A surface that mixes carboxylates with exposed aliphatic side chains poses two problems for a binder: charged groups need compensation for any water they lose, while nonpolar ones need a close fit. The site considered here, on a carrier domain-containing protein from Nocardia, presented both. All structures and binding outcomes below were computed predictions, and none came from an assay.

Target sequence: MRDFELDDLSRLYRACEGADVDLTDKTLDEPFAELGLDSLATIELAERIQREWHVRIPMLLPNETVEILRTPRLALQYVNKLLAAAHEQQ

Starting antibody Fv: VH: EVQLVESGGGLVKPGGSLRLSCAASGFTFKDYHMHWVRQTPEKRLEWVATITARRGRTYFPDSVKGRFTISRDNAKNSLYLQMNSLRAEDTAVYYCARGHADGSERIFGYMLVWGQGTTVTVSS VL: DIVMTQTPLSLSVTPGQPASISCKSSQRLDVSPGISLLNWYLQKPGQSPQLLIYYASNRASGVPDRFSGSGSGTDFTLKISRVEAEDVGVYYCMQTLRNPYTFGGGTKVEIK

A model of the two together, with the target as the first chain:
């Protein structure tokens, strides 16, 4: 299983409603809400990632640090953490 | 104390333009997403516009898209709504509202602080 | 757009009696188990709206515990266990799941 990269995230992001920005190194720390995604579109992005990359992305309670899909950088880091954990289990 | 004060409402003919202002105080204005919400004479509430804190990205419902522009001046702690091509159905009390702080993934969350409103009447 | 339907349109309540307001959405508002992006506002006479309940069931700061919210999916309820004179006004539900934000039509609560 190869790493989840910005190009992978960009393709899945573009499929979401409201996505109208090119994801680049300069947008890595921009919240997806600045990049056109409403709450439902962000959930749809998470679901697309889970389906294609076979990971489980919890949408957490408001008082937790479930801002794993807040920015592209956080999404890349978290998904790769999940992929690494799945590999180690084997 | 957190305050939002709207101004600039008035009577305008259909097809006209009006610019609303919202003066913010008591919080770090630049850090918050800001909204306009209107209340029709029938007392229905309608979301009108959002501007994000960080990059100033804007959102509008289809009913005002292309006619209304939202902007902010962080140095003056001020939010604006430019309304063009006004129609009778735009008649309402317009509220500015403070949204979530920057860093929240839920720009369209709840609105804890509302101003007192400014009245716009579009009539022949 | 997500359509929000409130019932009843108005409610006349004897002081000290309970009140219940329904809000139904045209699609599910859940983002995760136990979290729905549904808020309740009260607009008292002559005032701007004020937040009562966020995310279906959480009371905003300073809101009395006689107010409670419940529900999930498409069906939500605001309850006032004992209506007081200061509770008079129009109650609105609002969804924040999908742009555009949409509000219910409002429920007017009066003391009889």
């Amino acid at each position: 299983m190869r790493d989840f990269e910005l190009d992978d995230l960009s393709r899945l992001y573009r499929a979401c409603e409201g996505a109208d920005v090119d994801l680049t190194d300069k947008t890595l720390d921009e919240p997806f809400a600045e990049l056109g995604l409403d709450s439902l579109a962000t959930i749809e992005l998470a679901e697309r990632i889970q389906r294609e990359w076979h990971v489980r992305i919890p949408m957490l309670l408001p008082n937790e640090t479930v801002e794993i899909l807040r920015t592209p950088r956080l999404a890349l880091q978290y998904v790769n953490k999940l992929l690494a954990a799945a590999h180690e289990q084997q | 104390e957190v305050q939002l004060v709207e101004s600039g409402g008035g009577l305008v003919k259909p097809g006209g333009s009006l610019r609303l202002s919202c003066a913010a105080s008591g919080f770090t204005f630049k850090d918050y997403h800001m909204h306009w919400v209107r209340q029709t004479p029938e007392k229905r509430l309608e979301w009108v516009a959002t501007i994000t804190a960080r990059r100033g990205r804007t959102y509008f419902p289809d009913s005002v898209k292309g006619r209304f522009t939202i902007s902010r001046d962080n140095a003056k702690n001020s939010l604006y709504l430019q309304m063009n091509s006004l129609r009778a159905e735009d008649t309402a009390v317009y509220y500015c509202a403070r949204g979530h702080a920057d860093g929240s993934e839920r720009i369209f969350g709840y609105m804890l602080v509302w101003g007192q409103g400014t009245t716009v009447t579009v009539s022949s | 757009d997500i359509v929000m339907t409130q019932t009843p349109l108005s409610l006349s309540v004897t002081p000290g009696q309970p009140a219940s307001i329904s809000c139904k959405s045209s699609q599910r508002l859940d983002v995760s188990p136990g979290i729905s992006l549904l808020n309740w506002y009260l607009q008292k006479p002559g005032q701007s709206p004020q937040l009562l309940i966020y995310y279906a069931s959480n009371r905003a700061s300073g809101v009395p515990d006689r107010f409670s919210g419940s529900g999930s999916g498409t069906d939500f309820t605001l309850k006032i266990s004992r209506v007081e004179a200061e509770d008079v006004g129009v109650y609105y539900c609002m969804q924040t799941l999908r742009n555009p934000y949409t509000f219910g039509g409002g429920t007017k609560v009066e003391i009889k």

Numbering runs sequentially along each chain. Binder residues are marked heavy or light, and all others belong to the target.

In the starting model, heavy CDR2 gathered around Glu34, with heavy Arg54 and heavy Arg55 forming salt bridges to Glu30 and heavy Arg57 to Asp20. Light Arg98 paired with Glu17 and Asp38. Light Val31, light Ile35 and light Leu97 lay against Ile43, Pro62 and Leu40, respectively.

The first trial changed heavy threonine 52 to methionine, heavy arginine 57 to histidine and light arginine 98 to methionine. Under these mutations, predicted binding was worse. Heavy Thr52 had hydrogen-bonded to Glu34, and the arginines had paired with Asp20, Glu17 and Asp38. The variant had no reliable pose. Depriving those acids of partners was a plausible cause, though no single mutation could be blamed.

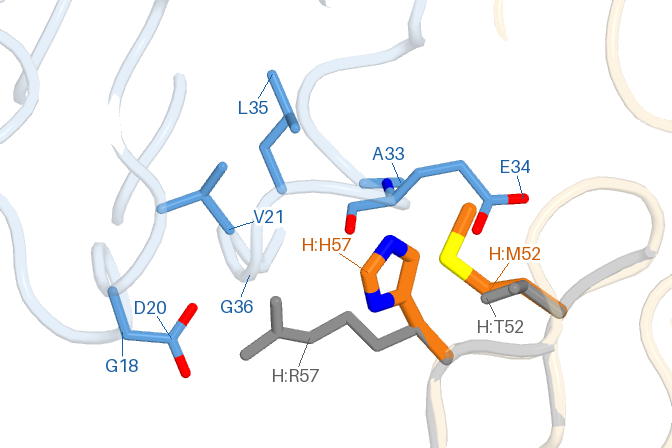
Heavy arginine 57 to histidine and heavy threonine 52 to methionine, overlaid on the earlier pose, with old side chains gray, new ones orange, and target residues including Asp20 and Glu34 blue. In every panel, a dashed line is a polar contact in that particular model; the text follows the consensus of the predictions, so the two can differ.

The thing to know about heavy isoleucine 107 to methionine with light threonine 96 to isoleucine was that it weakened the modelled interaction. Heavy Ile107 had rested on target Ala33, while light Thr96 had only grazed Ser39. One position lost branching and the other a hydroxyl, but without a dependable pose the cause stayed unclear.

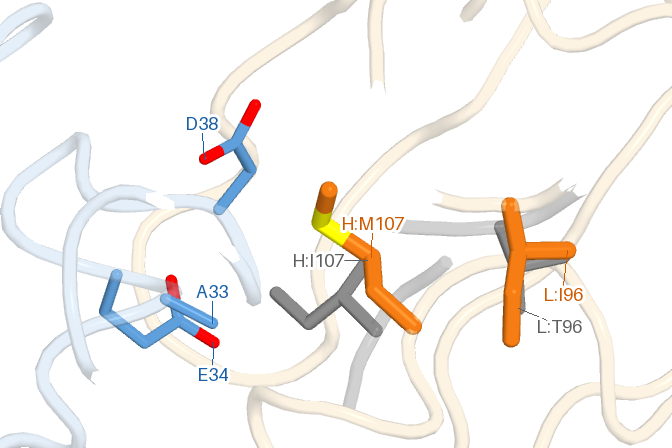
Heavy isoleucine 107 to methionine and light threonine 96 to isoleucine, with target Ala33, Glu34 and Asp38.

In simulations of the complex, the variant with heavy glycine 103 to lysine and light valine 31 to phenylalanine was predicted to bind far less favorably than the running best. The glycine had skimmed Glu67 and Arg70, and the valine had fitted against Ile43. No convincing pose emerged. A positive charge near Arg70 or an oversized ring beside Ile43 could have been responsible.

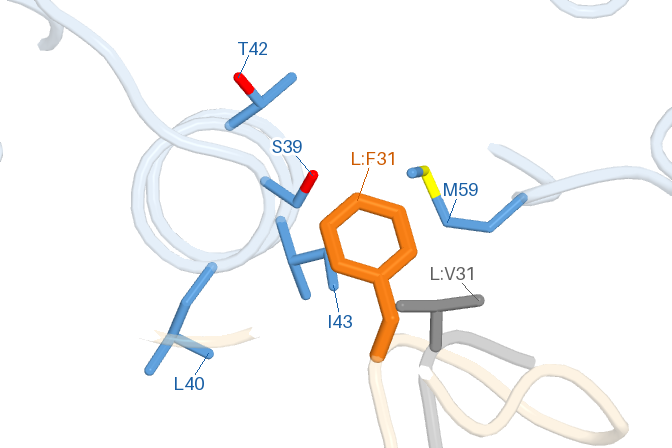
Light valine 31 to phenylalanine, overlaid on the earlier pose near Leu40, Ile43 and Met59.

Heavy arginine 54 to tyrosine was tried alone, and its predicted standing roughly matched the running best. The salt bridge to Glu30 and a hydrogen bond to the Asp29 backbone disappeared. Tyrosine lay against Glu30, Pro31 and Glu34 and kept the position's backbone hydrogen bond to Glu34, while heavy Arg57 gained a similar bond. These contacts apparently offset the lost charge. The mutation was not kept.

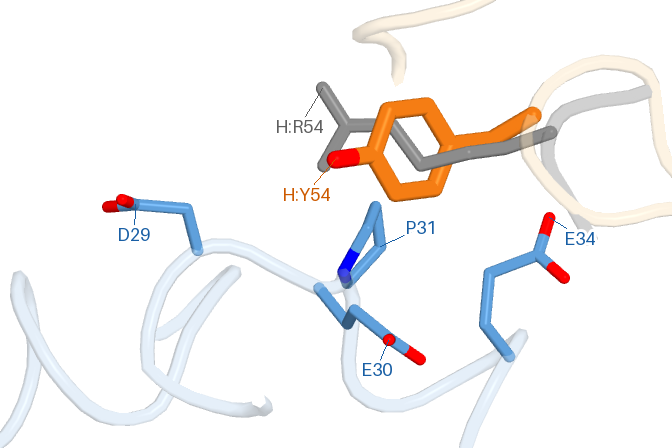
Heavy arginine 54 to tyrosine beside Asp29, Glu30, Pro31 and Glu34.

For heavy arginine 57 to asparagine with heavy glutamate 105 to leucine, the computed consequence for complex formation was a large loss. The glutamate had only brushed Val66 and Glu67, whereas the arginine had engaged Asp20, Glu34 and Gly36. Short, neutral asparagine could not replace a salt bridge, making it the likelier culprit, although the variant could not be placed reliably.

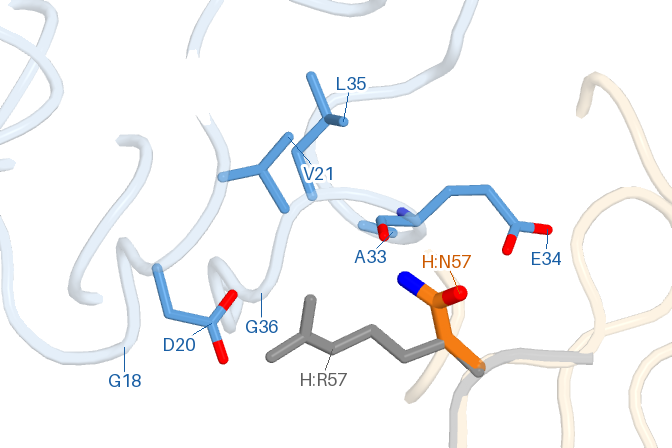
Heavy arginine 57 to asparagine, overlaid on the earlier pose near Asp20, Glu34 and Gly36.

With heavy tyrosine 59 to glycine, light tyrosine 55 to serine and light arginine 98 to threonine, engagement was predicted to fade sharply. Heavy Tyr59 had hydrogen-bonded to the backbone of target Ala33 and covered Gly36, while light Tyr55 had no lasting contact. The pose was unresolved, but threonine lacked the charge to pair with Glu17 and Asp38, which probably contributed.

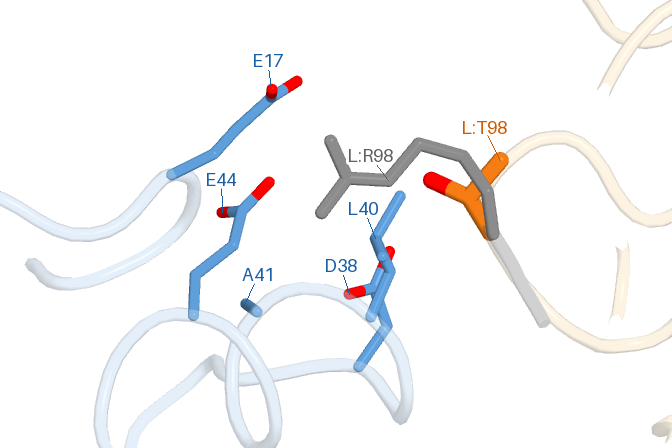
Light arginine 98 to threonine, overlaid on the earlier pose near Glu17, Asp38 and Leu40.

Under heavy tyrosine 59 to leucine, heavy aspartate 102 to serine and light arginine 98 to glutamine, modelled binding was far worse. Heavy Asp102 had scarcely reached Pro31, so suspicion fell on the lost tyrosine hydroxyl and arginine charge. Glutamine can donate hydrogen bonds but cannot neutralize an acid. No trustworthy pose was available to check this reading.

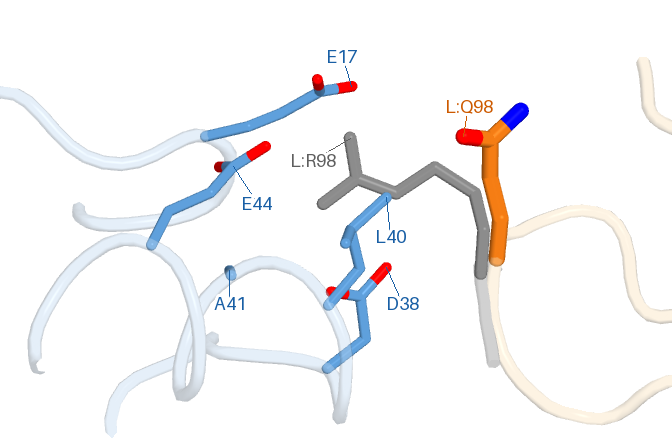
Light arginine 98 to glutamine, overlaid on the earlier pose near Glu17, Asp38 and Leu40.

The point about light asparagine 99 to serine was that it weakened the predicted interaction. Asparagine had bonded to Asp38 through its own backbone, which serine could also do in principle, so the contacts did not explain the result. The variant's pose was uncertain, and the original side chain may have helped shape the loop.

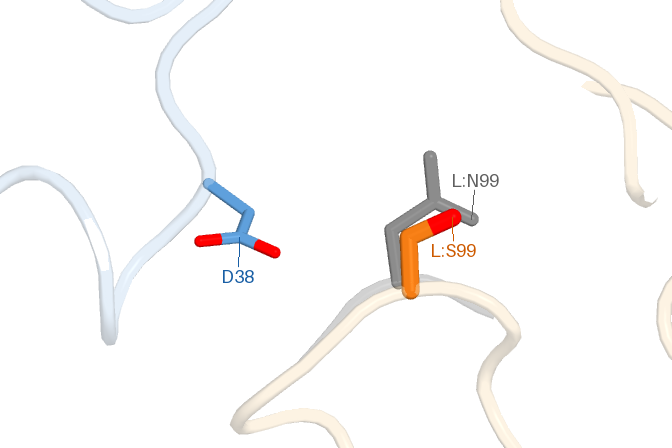
Light asparagine 99 to serine beside Asp38.

The next trial combined heavy histidine 33 to alanine, heavy glycine 99 to aspartate and heavy glutamate 105 to tyrosine. In simulations the variant was predicted to bind more favorably than the running best, and all three mutations were carried forward. The first two positions made no stable contact before or after, and the tyrosine only grazed Glu67 and Arg70.

Elsewhere, the backbones of heavy Ala53 and heavy Ile107 gained hydrogen bonds to Glu34 and Ser39, respectively. Heavy Arg55 gained contact with Leu35 but lost its Glu30 salt bridge, and heavy Arg57 lost its bond to the Glu34 backbone. The benefit seemed indirect, perhaps from resettled loops or less negative charge near Glu67.

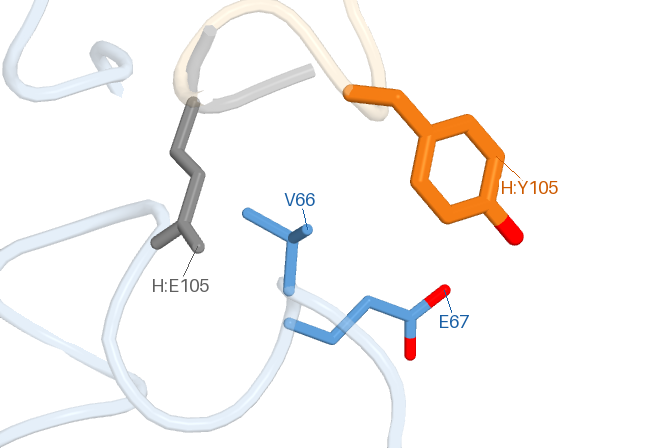
Heavy glutamate 105 to tyrosine near Val66 and Glu67, with the old binder overlaid on the new pose.

Set against this running best, light proline 100 to lysine outperformed it in prediction and was kept. Neither residue held a steady contact with the target. Light Asn99 now leaned on Asp38 and heavy Arg55 bonded to the Glu34 backbone, while heavy Thr52 lost its packing against Glu34 and heavy Tyr59 released target Ala33 and Gly36. Removing proline's constraint may have helped, as may adding positive charge near an acidic target.

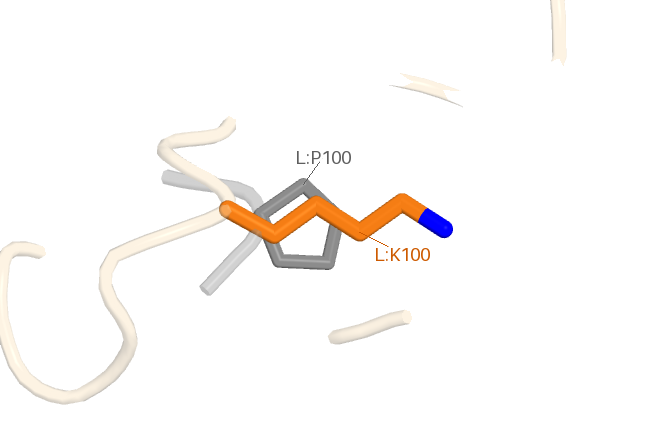
Light proline 100 to lysine, with no target residue close enough to draw.

Returning heavy alanine 33 to histidine, together with heavy alanine 101 to arginine and heavy arginine 106 to tyrosine, brought a computed loss in complex formation. The pose shifted. Heavy Arg106 had rested on target Ala33, whereas the tyrosine met Thr42, Leu69 and Arg70. The histidine made only glancing contact, and the new arginine none that lasted. Despite added packing elsewhere, contacts with Leu35 and the bond from heavy Ile107 to Ser39 vanished, possibly outweighing the gains.

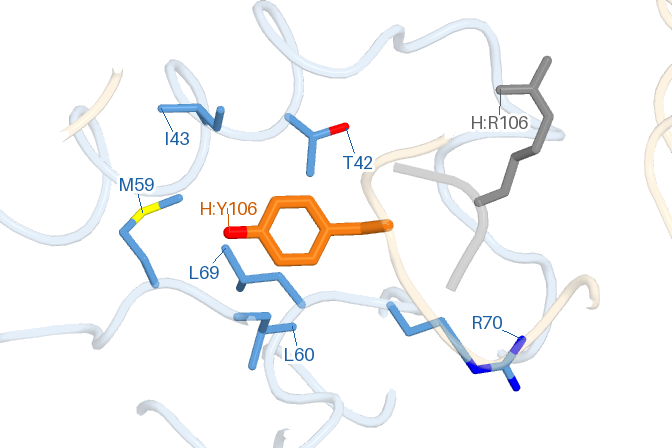
Heavy arginine 106 to tyrosine near Thr42, Leu69 and Arg70, with the old binder overlaid on the new pose.

With heavy threonine 52 to tyrosine, heavy arginine 54 to histidine and heavy phenylalanine 108 to asparagine, expected engagement fell steeply. The tyrosine packed against Glu34 without threonine's hydrogen bond, and the histidine made no salt bridge to Glu30. Phenylalanine had covered Ser39 and Val66, but asparagine hardly reached the target. New backbone-mediated bonds from heavy CDR2 evidently did not compensate. Since heavy Arg54 had been replaceable earlier, the other two mutations were the stronger suspects.

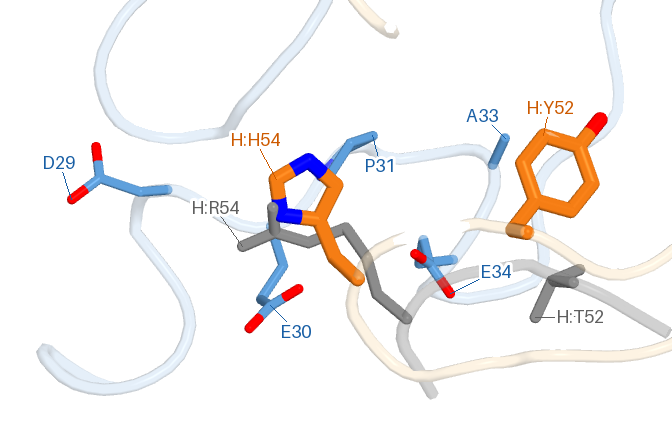
Heavy arginine 54 to histidine and heavy threonine 52 to tyrosine beside Glu30, Pro31 and Glu34.

Under heavy arginine 106 to tyrosine alone, predicted binding was essentially unaffected, and the running best stood. The position's contact moved from target Ala33 to Pro31, while heavy Arg57 left Leu35 and heavy Ile107 lost its bond to Ser39. Those losses were thus tolerable, suggesting that the earlier setback involving this tyrosine depended on its companion mutations.

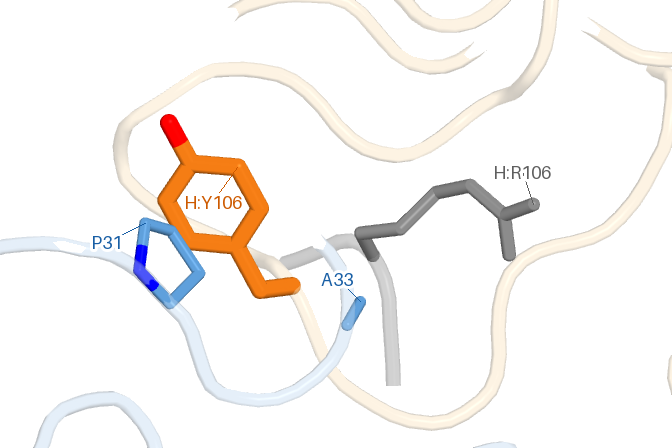
Heavy arginine 106 to tyrosine beside target Pro31 and Ala33.

What mattered about heavy arginine 57 to glutamate with heavy phenylalanine 108 to leucine was that it greatly weakened the modelled interaction. No credible pose remained. An acid replacing the partner of Asp20 would probably be repelled, and leucine offered less surface to Ser39 and Val66. The trial could not separate these effects.

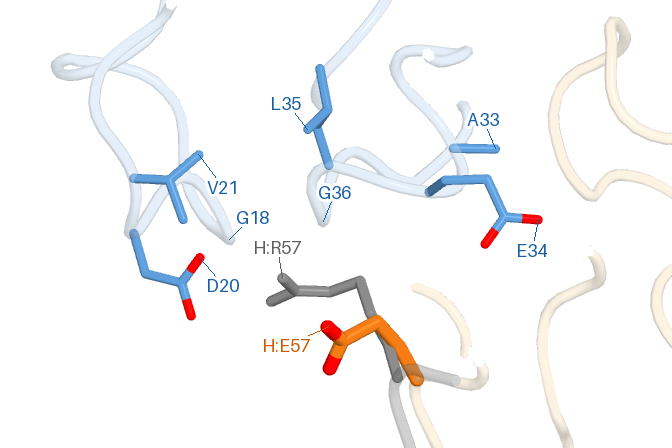
Heavy arginine 57 to glutamate with Asp20, Glu34, Leu35 and Gly36.

In simulations, the variant carrying heavy isoleucine 107 to arginine, light isoleucine 35 to threonine and light arginine 98 to tyrosine was computed to bind far less favorably than the running best. The isoleucines had supplied nonpolar contacts to Thr42 and Pro62, respectively, and the arginine had bridged Glu17 and Asp38. The pose was undetermined, but each replacement plausibly suited its neighbors less well.

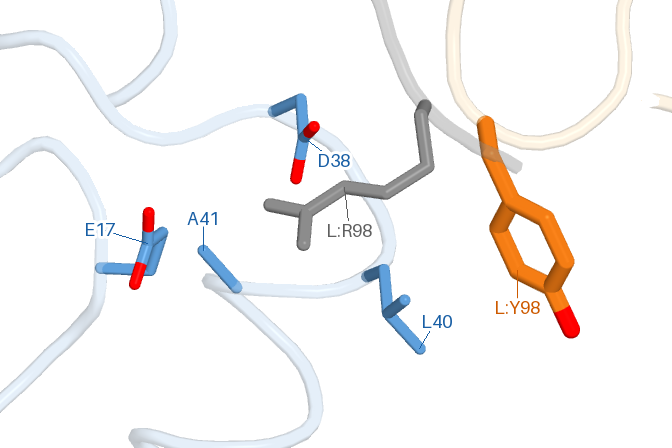
Light arginine 98 to tyrosine with Glu17, Asp38 and Leu40.

Heavy aspartate 102 to proline was paired with heavy methionine 111 to isoleucine. In computed standing the pair outperformed the running best, and both were carried forward. Neither position contacted the target steadily, before or after, but heavy Ile107 gained packing against Leu69. Proline and branched isoleucine restrict backbone motion, so they may have steadied heavy CDR3 in a useful shape. Removing an acid could also have helped.

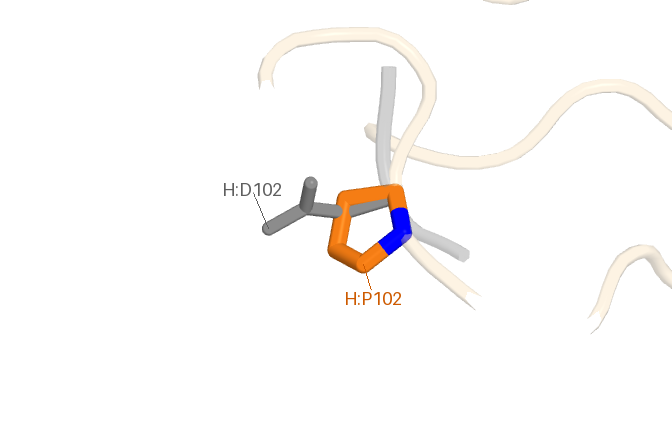
Heavy aspartate 102 to proline, with no target residue close enough to draw.

For heavy alanine 53 to lysine, the predicted consequence was a large loss of binding. The alanine's backbone had hydrogen-bonded to Glu34, and the variant found no well-defined pose. A long side chain probably did not fit this part of the loop, however attractive its charge might have been to nearby acids.

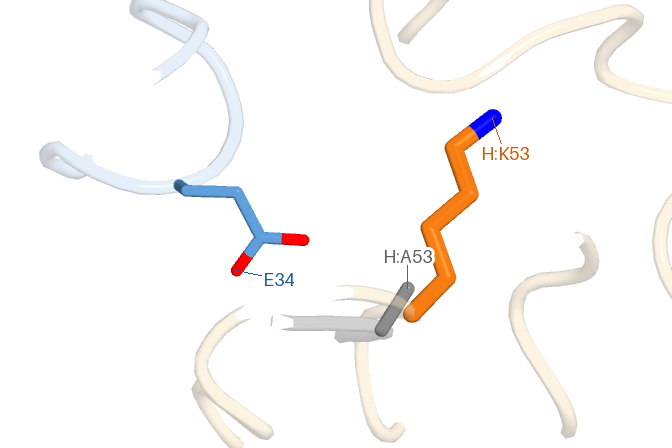
Heavy alanine 53 to lysine beside Glu34.

With light valine 31 to aspartate, modelled engagement faded sharply. Aspartate lay against Leu40 instead of Ile43, while light Ser32 lost contact with Met59 and light Tyr55 with Pro62. The likely cause was the cost of stripping water from a carboxylate against a nonpolar patch.

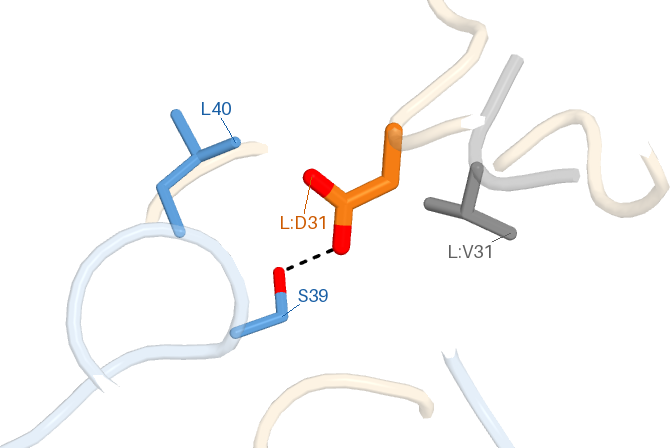
Light valine 31 to aspartate near Ser39 and Leu40, with the old binder overlaid on the new pose.

The overall best design came from the sixteenth trial and was predicted to bind far better than the start, with a confidently modelled interface. Its heavy chain carried histidine 33 to alanine, glycine 99 to aspartate, aspartate 102 to proline, glutamate 105 to tyrosine and methionine 111 to isoleucine. Its light chain carried proline 100 to lysine.

Final sequence: VH: EVQLVESGGGLVKPGGSLRLSCAASGFTFKDYAMHWVRQTPEKRLEWVATITARRGRTYFPDSVKGRFTISRDNAKNSLYLQMNSLRAEDTAVYYCARDHAPGSYRIFGYILVWGQGTTVTVSS VL: DIVMTQTPLSLSVTPGQPASISCKSSQRLDVSPGISLLNWYLQKPGQSPQLLIYYASNRASGVPDRFSGSGSGTDFTLKISRVEAEDVGVYYCMQTLRNKYTFGGGTKVEIK

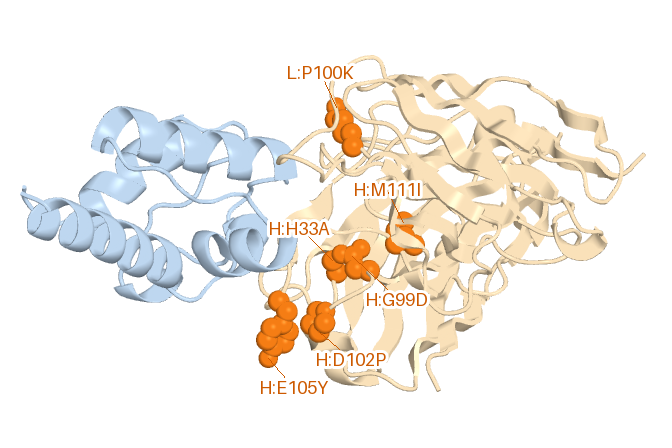
The whole final complex, with the target pale blue, the binder pale orange and side chains that differ from the start as orange spheres.

The predictions favored positive charge at particular positions: heavy Arg57 facing Asp20, and light Arg98 between Glu17 and Asp38. Every variant replacing either fared worse, although neither was mutated alone. They also favored hydrogen bonds around Glu34, from the hydroxyl of heavy Thr52 and the backbones of heavy Ala53, heavy Arg54 and heavy Arg55. Light Leu97 and light Asn99 added backbone bonds along Asp38 to Leu40.

On the less polar surface, the models favored hydrophobic side chains: light Val31 and heavy Phe108 against Ile43, light Ile35 and light Tyr55 against Pro62, and heavy Ile107 against Thr42 and Leu69. Heavy positions 54 and 106 each tolerated tyrosine. Single mutations argued against lysine at heavy 53, aspartate at light 31 and serine at light 99. All predicted gains came from positions with little or no direct contact, which favored preserving the contacting residues and adjusting the loops that presented them.